# Designing a minibinder against AP complex subunit sigma

The target is AP complex subunit sigma.

Target sequence: MQFMLLFSRQGKLRLQKWYVPLSDKEKKKITRELVQTMLAQKPKMCSFLEWCDLKIVYKRYASLYFCCAIEDQDNELITLEIIHRYVELLDKYFGSVSNSSIVF

Starting binder: PGPGERKRMARRTFLRFVRIGRNMIDDAGGLSPRGSANLLDLLADLAIDAMARSGRYTDDEIEDLRELWKEMQ

In silico complex, binder last:
């Protein structure tokens, strides 16, 4: 995993993690381009995309987009499944107590 | 409960979610050691973010969790 972005349907970045040495300018450019690309897509979602020689896995949740860049040697499907199950668990645990949704 | 006890309770909840994430990664298998470590770090941050947005924790309690996770890395 080289990086992960979590952003709202309005394009507001909620969480980002970077595991590669990139400049702030490069991070901002990648973020802007990926957010624009994901927001331009129709609600029918692809879970896989090649972008700038990167394997991008992404998933649309109720209020958020999740987007990860995966290295060629790592299994993107296993990573996506684990993230999906974990997010679902967090949402059930924390979202069920408050009327304000934590919803991913 | 006093402020110290609230922080310990928040830490216990957070560490439970970290362990769940570790178990999911270990049970699935097939990820490199580096891929597994990066994924666990991501899952930990997702847990802290969910706790922060739940409305159940103060900003100080959330910052304590972020510091704890940094120290564990």
């Amino acid at each position: 995993m080289q990086f992960m972005l979590l952003f709202s349907r309005q394009g507001k970045l909620r969480l980002q993690k970077w595991y590669v040495p990139l400049s702030d300018k490069e991070k901002k450019k990648i973020t802007r381009e990926l957010v624009q690309t994901m927001l331009a897509q129709k609600p029918k979602m692809c879970s896989f995309l090649e972008w700038c020689d990167l394997k991008i896995v992404y998933k649309r949740y109720a209020s958020l987009y999740f987007c990860c860049a995966i290295e060629d040697q790592d299994n993107e499907l296993i990573t996506l499944e684990i993230i999906h199950r974990y997010v679902e668990l967090l949402d059930k645990y924390f979202g069920s107590v408050s009327n304000s949704s934590i919803v991913f | 409960p006093g402020p110290g006890e609230r922080k310990r309770m928040a830490r216990r909840t957070f560490l439970r979610f970290v362990r769940i994430g570790r178990n999911m990664i270990d049970d699935a298998g097939g990820l490199s050691p580096r891929g597994s470590a990066n994924l666990l770090d991501l899952l930990a941050d997702l847990a802290i973010d969910a706790m922060a947005r739940s409305g159940r924790y103060t900003d100080d309690e959330i910052e304590d969790l972020r510091e704890l996770w940094k120290e564990m890395q």

None of these binders has been made or assayed, so every structure and every effect on binding is a prediction.

## 1. D45A

In the binder's second helix, D45 packs against target K17 and forms a salt bridge with it. Changing it to alanine is a predicted gain, and this candidate becomes the current lead.

A45 still packs on K17, and the backbone of binder L42 gains a hydrogen bond to target Y19. The salt bridge is evidently dispensable. A smaller side chain may let the helix settle more comfortably, and alanine also favors helical structure more than aspartate does.

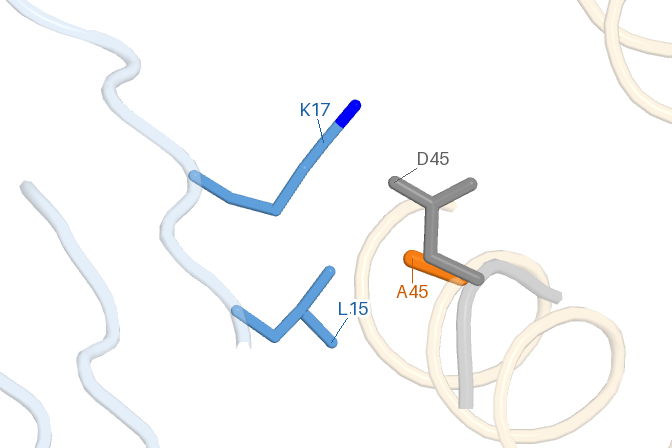
D45A beside target L15 and K17, with the old side chain in gray, the new one in orange and target residues in blue. These views use one predicted model apiece and draw its polar contacts as dashes; only those that persist from model to model count as bonds in the text.

## 2. A28I

Binder A28, in the first helix, rests against target I82. With isoleucine here, the candidate ranks about level with the current lead, which stays in place.

I28 touches the same I82, while binder M24 loses its contact with that residue. The extra bulk seems to redistribute hydrophobic packing without adding to it.

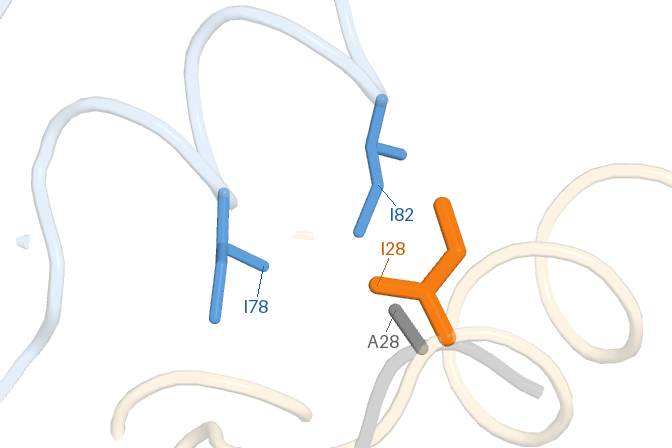
A28I with target I78 and I82.

## 3. F17L

F17, in the binder's first helix, packs on target L90, Y93 and F94, and its backbone hydrogen-bonds to target Y86. Substituting leucine makes no appreciable predicted difference and is not adopted.

L17 retains everything but Y93, which binder T13 now touches. Binder A50 reaches target F94 as binder Y57 leaves it, and binder M24 loses target I82. Neighbors may be compensating for the missing ring.

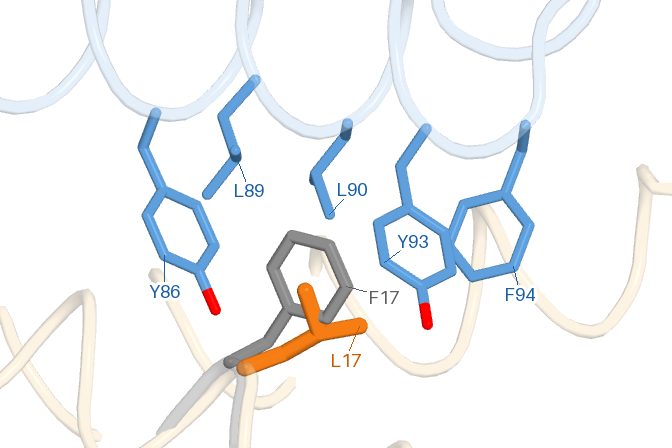
F17L among target Y86, L89, L90, Y93 and F94.

## 4. R56Y

From a binder loop, R56 hydrogen-bonds to the backbone of target Y93 and packs on target F94. Tyrosine leaves the ranking essentially unchanged, so arginine stays.

Y56 gives up both contacts and lies against target V97. On target F94, binder A50 replaces Y57. The new packing may offset the lost hydrogen bond, or this loop position may simply matter little.

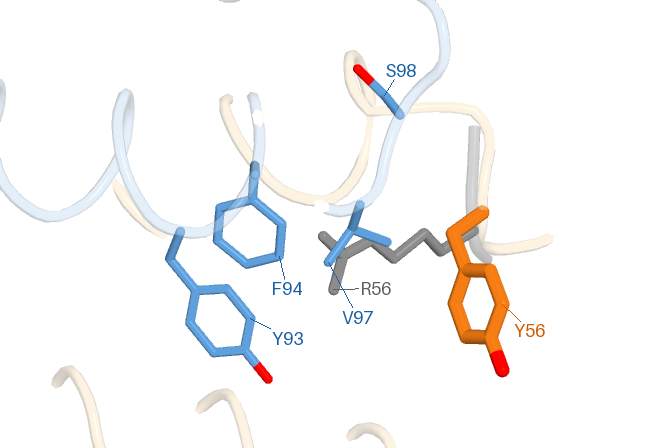
R56Y near target Y93, F94, V97 and S98.

## 5. F17H

Histidine now replaces binder F17, the ring lying against target L90, Y93 and F94. By the model, this candidate is about as likely to bind as the current lead, and it is set aside.

H17 preserves that packing and the backbone hydrogen bond to target Y86, though binder M24 loses target I82. As leucine also serves here, the patch appears undemanding about side-chain shape and polarity.

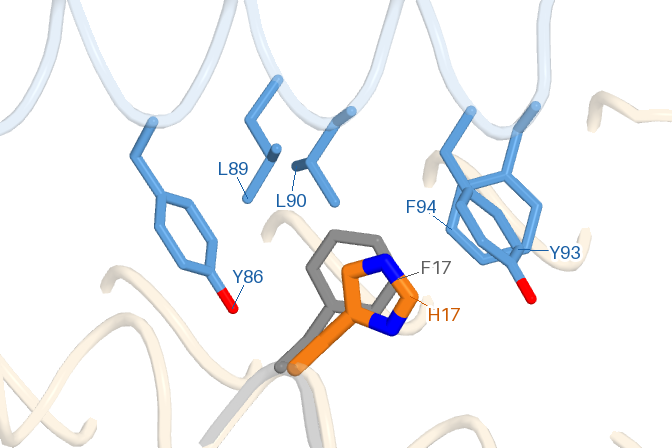
F17H with target Y86, L89, L90, Y93 and F94.

## 6. L46I

L46, in the binder's second helix, only grazes a hydrophobic group of target residues: M4, L6, L15, I83, V87, L90 and F104. The change to isoleucine is expected to hurt, and leucine is retained.

I46 packs on target F66 and F104, while binder L42 loses F66. Binder A45 gains target L15, and binder A47 gains target Y86 and L90. These contacts do not explain the loss. One possibility is that isoleucine, which branches close to the backbone, fits this stretch of helix less well.

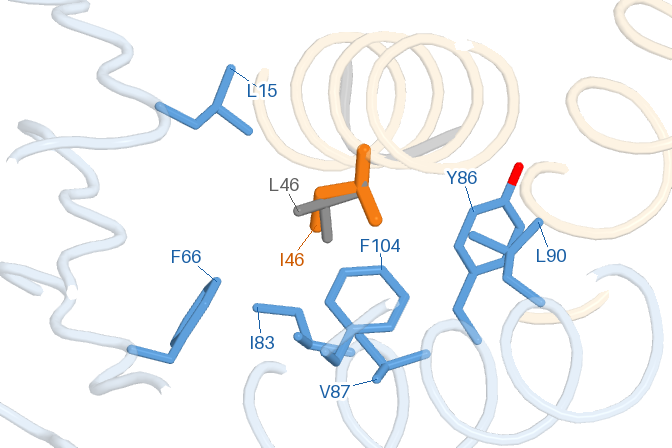
L46I surrounded by target L15, F66, I83, Y86, V87, L90 and F104.

## 7. G35K

Binder G35, early in the second helix, makes only slight contact with target M1 and D74. Lysine here ranks worse and is dropped.

K35 merely brushes target Q73 and N75. Binder S32 loses its hydrogen bonds to target D74, and binder L31 stops packing on it, although binder L39, A45 and A50 gain contacts elsewhere. The long side chain probably crowds the binder's loop away from D74, and no salt bridge forms in return.

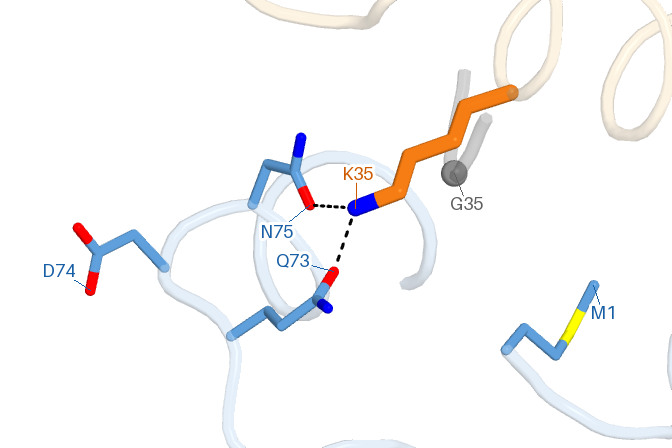
G35K near target M1, Q73, D74 and N75.

## 8. L43R

In the binder's second helix, L43 packs on target I83 and Y86. Arginine brings a predicted loss, so the current lead stands.

R43 keeps Y86 and adds a backbone hydrogen bond to it, but leaves I83. Despite some new packing along the second helix, binder M24 and I25 both lose target I82, and binder L42 loses its hydrogen bond to target Y19. Accommodating such a long, positively charged side chain may disturb how both helices sit.

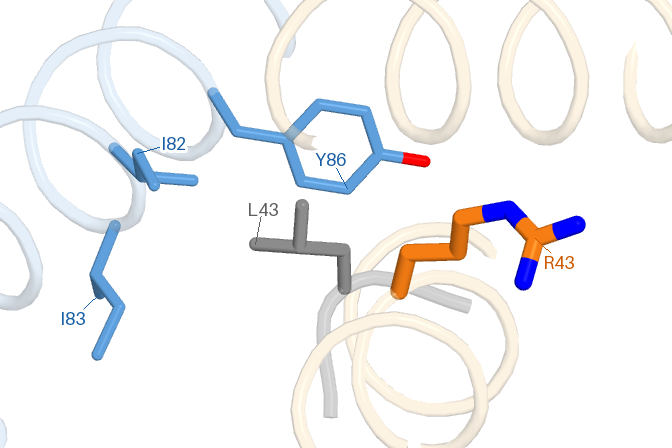
L43R beside target I82, I83 and Y86.

## 9. I25F

Binder I25 packs on target I82 from the first helix. Phenylalanine is predicted to be neutral and is not carried forward.

F25 still touches I82, and binder G30 gains a hydrogen bond with target N75, backbone to backbone. However, binder A28, L31 and L43 lose target I82, I78 and I83, respectively. The larger ring seems to trade some contacts for others.

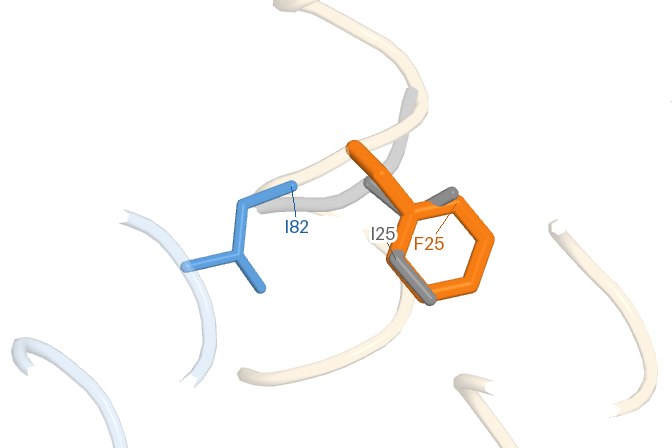
I25F against target I82.

## 10. L42S

L42, in the binder's second helix, packs on target M1, M4, F66 and I83, with its backbone hydrogen-bonded to target Y19. Serine makes the binder more likely to bind, by the model. This candidate, which also carries D45A, becomes the current lead.

S42 gives up F66 and I83, keeps the other contacts and adds a side-chain hydrogen bond to Y19. Binder N38 and L39 now pack on target M1, and binder S32 on target Q73. A small hydroxyl-bearing residue probably both engages the tyrosine and lets this end of the helix sit closer.

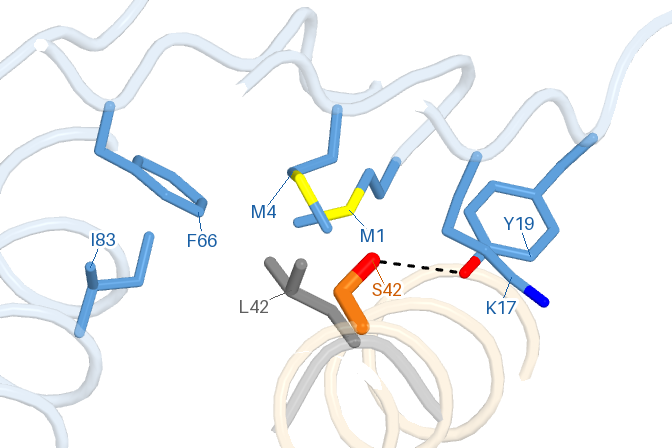
L42S with target M1, M4, K17, Y19, F66 and I83.

## 11. R34D

Near the start of the binder's second helix, R34 hydrogen-bonds to the backbone of target Y19 and forms a salt bridge with target E71. Reversing the charge with aspartate has little effect on the ranking, and arginine remains.

D34 has no persistent target contact. Binder S32 and N38 lose packing on target Q73 and M1, while binder F17 gains target Y86. The arginine's bonds apparently contribute little, perhaps because water competes for them.

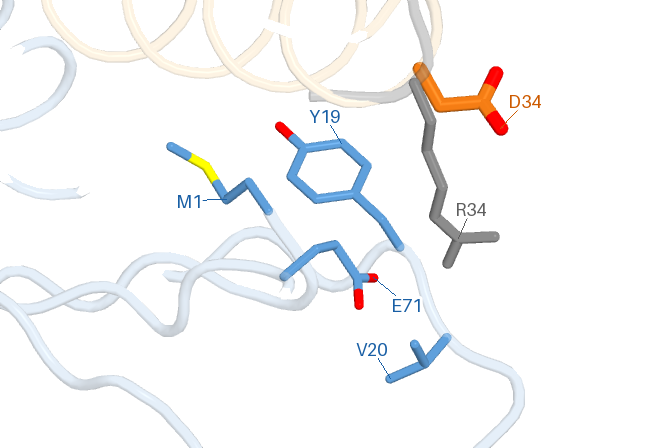
R34D near target M1, Y19, V20 and E71.

## 12. F17R

In the current lead, binder F17 packs on target L89, L90, Y93 and F94. A candidate with arginine here ranks about the same and is not kept.

R17 holds Y93, F94 and the backbone hydrogen bond to target Y86, but loses both leucines. Binder I20 shifts from Y86 to L89, and binder M24 and Y57 lose target I82 and F94. Leucine, histidine and arginine all preserve the backbone bond and some packing on F94, which may be all this position needs.

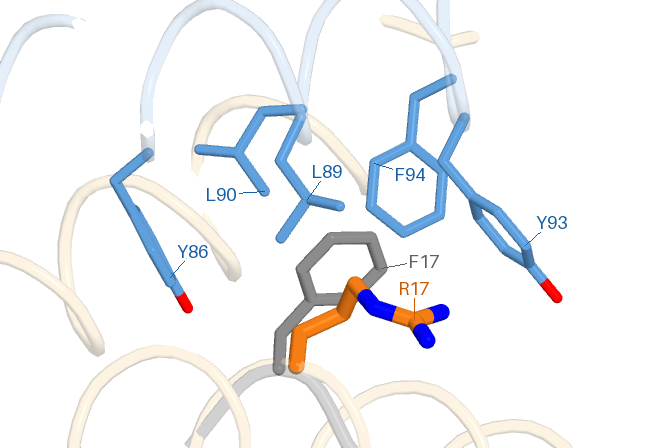
F17R among target Y86, L89, L90, Y93 and F94.

## 13. L43E

Binder L43 now packs only on target Y86. Glutamate is expected neither to help nor to hurt, so leucine stays.

E43 also packs on Y86. Binder I20 moves from Y86 to target L89, and binder M24 loses target I82. Charge as such therefore seems tolerable. Arginine's loss may reflect its length or positive sign, though it was tried before L42S, when this position also touched target I83.

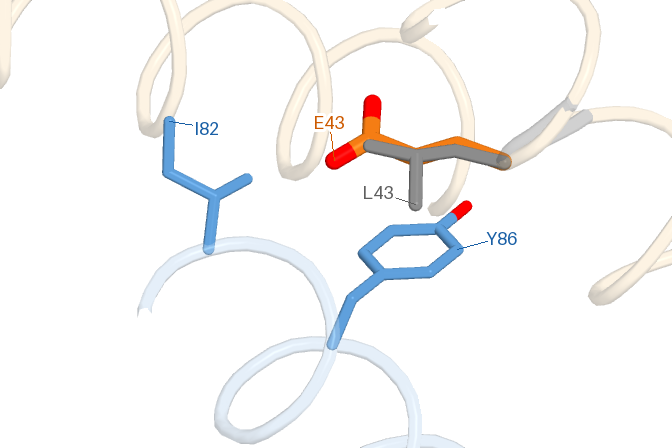
L43E beside target I82 and Y86.

## 14. L43I

This candidate puts isoleucine in place of binder L43, against target Y86. The result is a near tie, and the current lead is unchanged.

I43 keeps the Y86 contact, with the same shifts at binder I20 and M24 that accompany glutamate. Taken together, the variants suggest that a medium-sized side chain suffices here, whether hydrophobic or acidic.

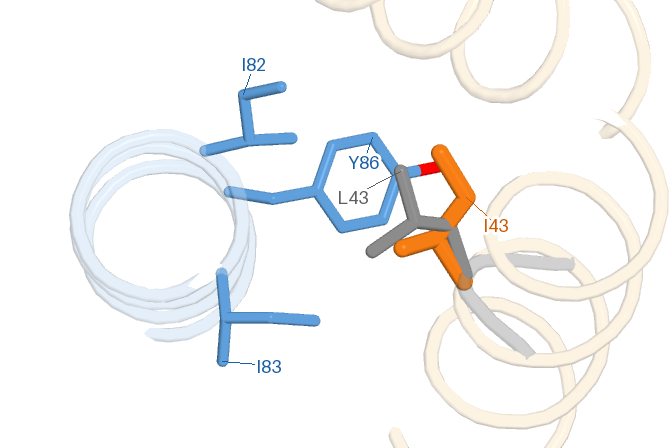
L43I with target I82, I83 and Y86.

## 15. R56Q

Glutamine replaces binder R56, the loop residue that packs on target F94 and hydrogen-bonds to the backbone of target Y93. Neither a gain nor a loss is predicted, and the change is left out.

Like tyrosine, Q56 trades those contacts for target V97. Binder R53 also gains a hydrogen bond to the backbone of target I102. With such different residues ranking alike, position 56 looks permissive.

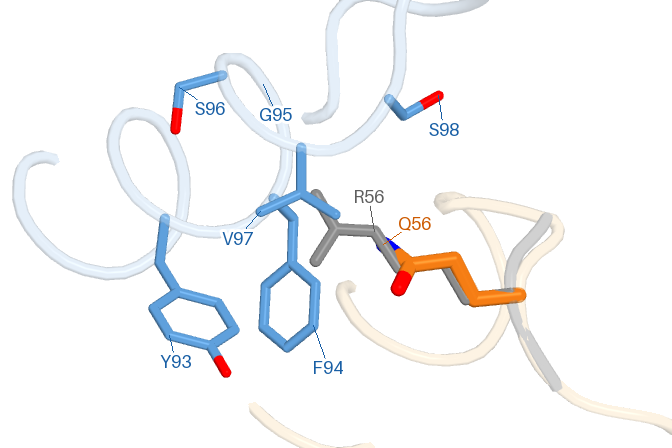
R56Q along target Y93, F94, G95, S96, V97 and S98.

## 16. S32Y

In the loop between the binder's helices, S32 packs on target Q73 and hydrogen-bonds to target D74 through both backbone and side chain. Tyrosine ranks on a par with serine, which is retained.

Y32 packs on target D74 and T79 and hydrogen-bonds to T79 instead. Binder L31 loses D74, binder I25 and A28 lose target I82, and binder F17 gains target Y86. The new anchor may roughly compensate for the old one.

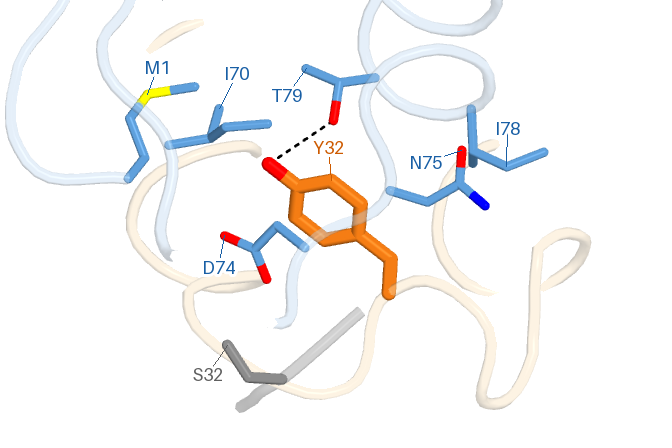
S32Y, with the old binder overlaid on the new pose, near target M1, I70, D74, N75, I78 and T79.

## 17. D49V

Binder D49, in the second helix, forms a salt bridge with target R14. With valine, predicted binding is about the same, and the current lead holds.

V49 packs on target L6 and L15. Binder I20, A45 and R53 gain contacts, while binder S32 and N38 lose some packing and binder R34 loses its salt bridge with target E71. The position seems able to use either the charged or the hydrophobic surface beside it.

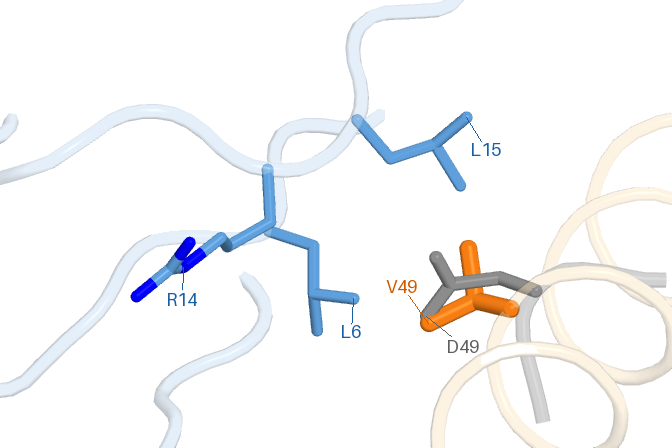
D49V with target L6, R14 and L15.

## 18. L39I

From the binder's second helix, L39 packs on target M1, I82 and I83. Isoleucine barely moves the ranking and is not adopted.

I39 keeps only M1, and binder M24 shifts from target I82 to L89. The contacts do not explain why this reduced packing costs so little.

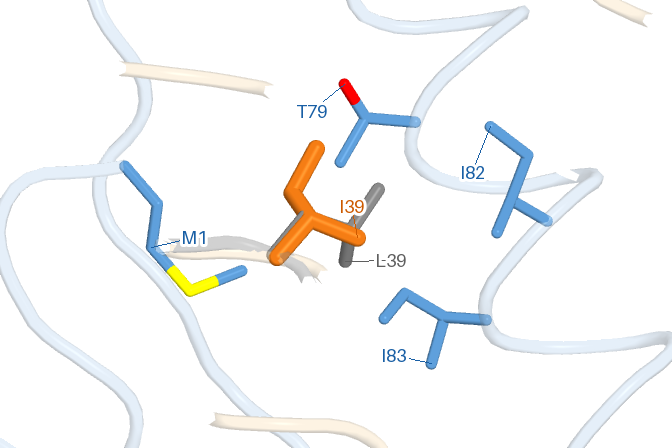
L39I beside target M1, T79, I82 and I83.

## The resulting design

The best design overall carries D45A and L42S. It ranks far better than the starting binder, and its interface is predicted with confidence.

Final binder: PGPGERKRMARRTFLRFVRIGRNMIDDAGGLSPRGSANLLDSLAALAIDAMARSGRYTDDEIEDLRELWKEMQ

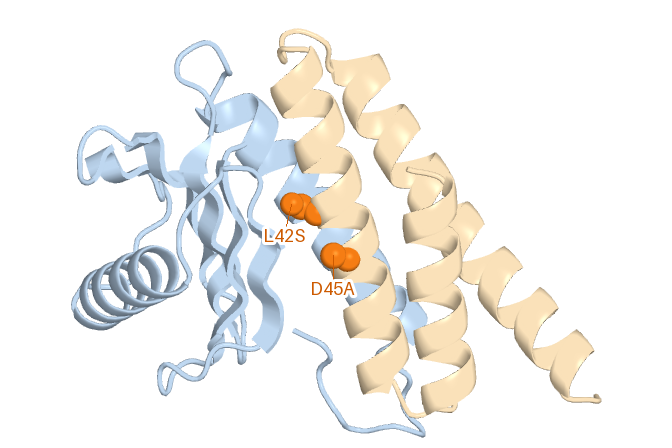
The whole final complex, with the target in pale blue, the binder in pale orange and the side chains that differ from the start as orange spheres.

## What this target wants from a binder

The predictions favor two helices covering a largely hydrophobic surface. Binder F17, I20, M24, I25, A28, L39 and L43 line the target helix bearing I82, Y86 and F94. Binder L46 and A50 cover target F66, L90 and F104, while binder M51, S54 and Y57 gather around target F94. Nonpolar side chains suit most of this surface, but extra bulk at binder positions 25 and 28 brings no predicted benefit.

The predicted gains come from smaller residues facing target K17 and Y19: alanine at binder position 45, and a hydrogen-bonding serine at 42. Binder N38 and D41 supply further polar contacts there, though neither was varied. Individual salt bridges appear less important, since those at binder positions 34, 45 and 49 can each be removed without a predicted loss. Positions 17 and 56 accept varied chemistry.

The model favors keeping glycine at binder position 35, where the neighboring loop meets target D74, along with a medium-sized residue at 43 and leucine at 46. The changes to avoid, by these predictions, are lysine at 35, arginine at 43 and isoleucine at 46.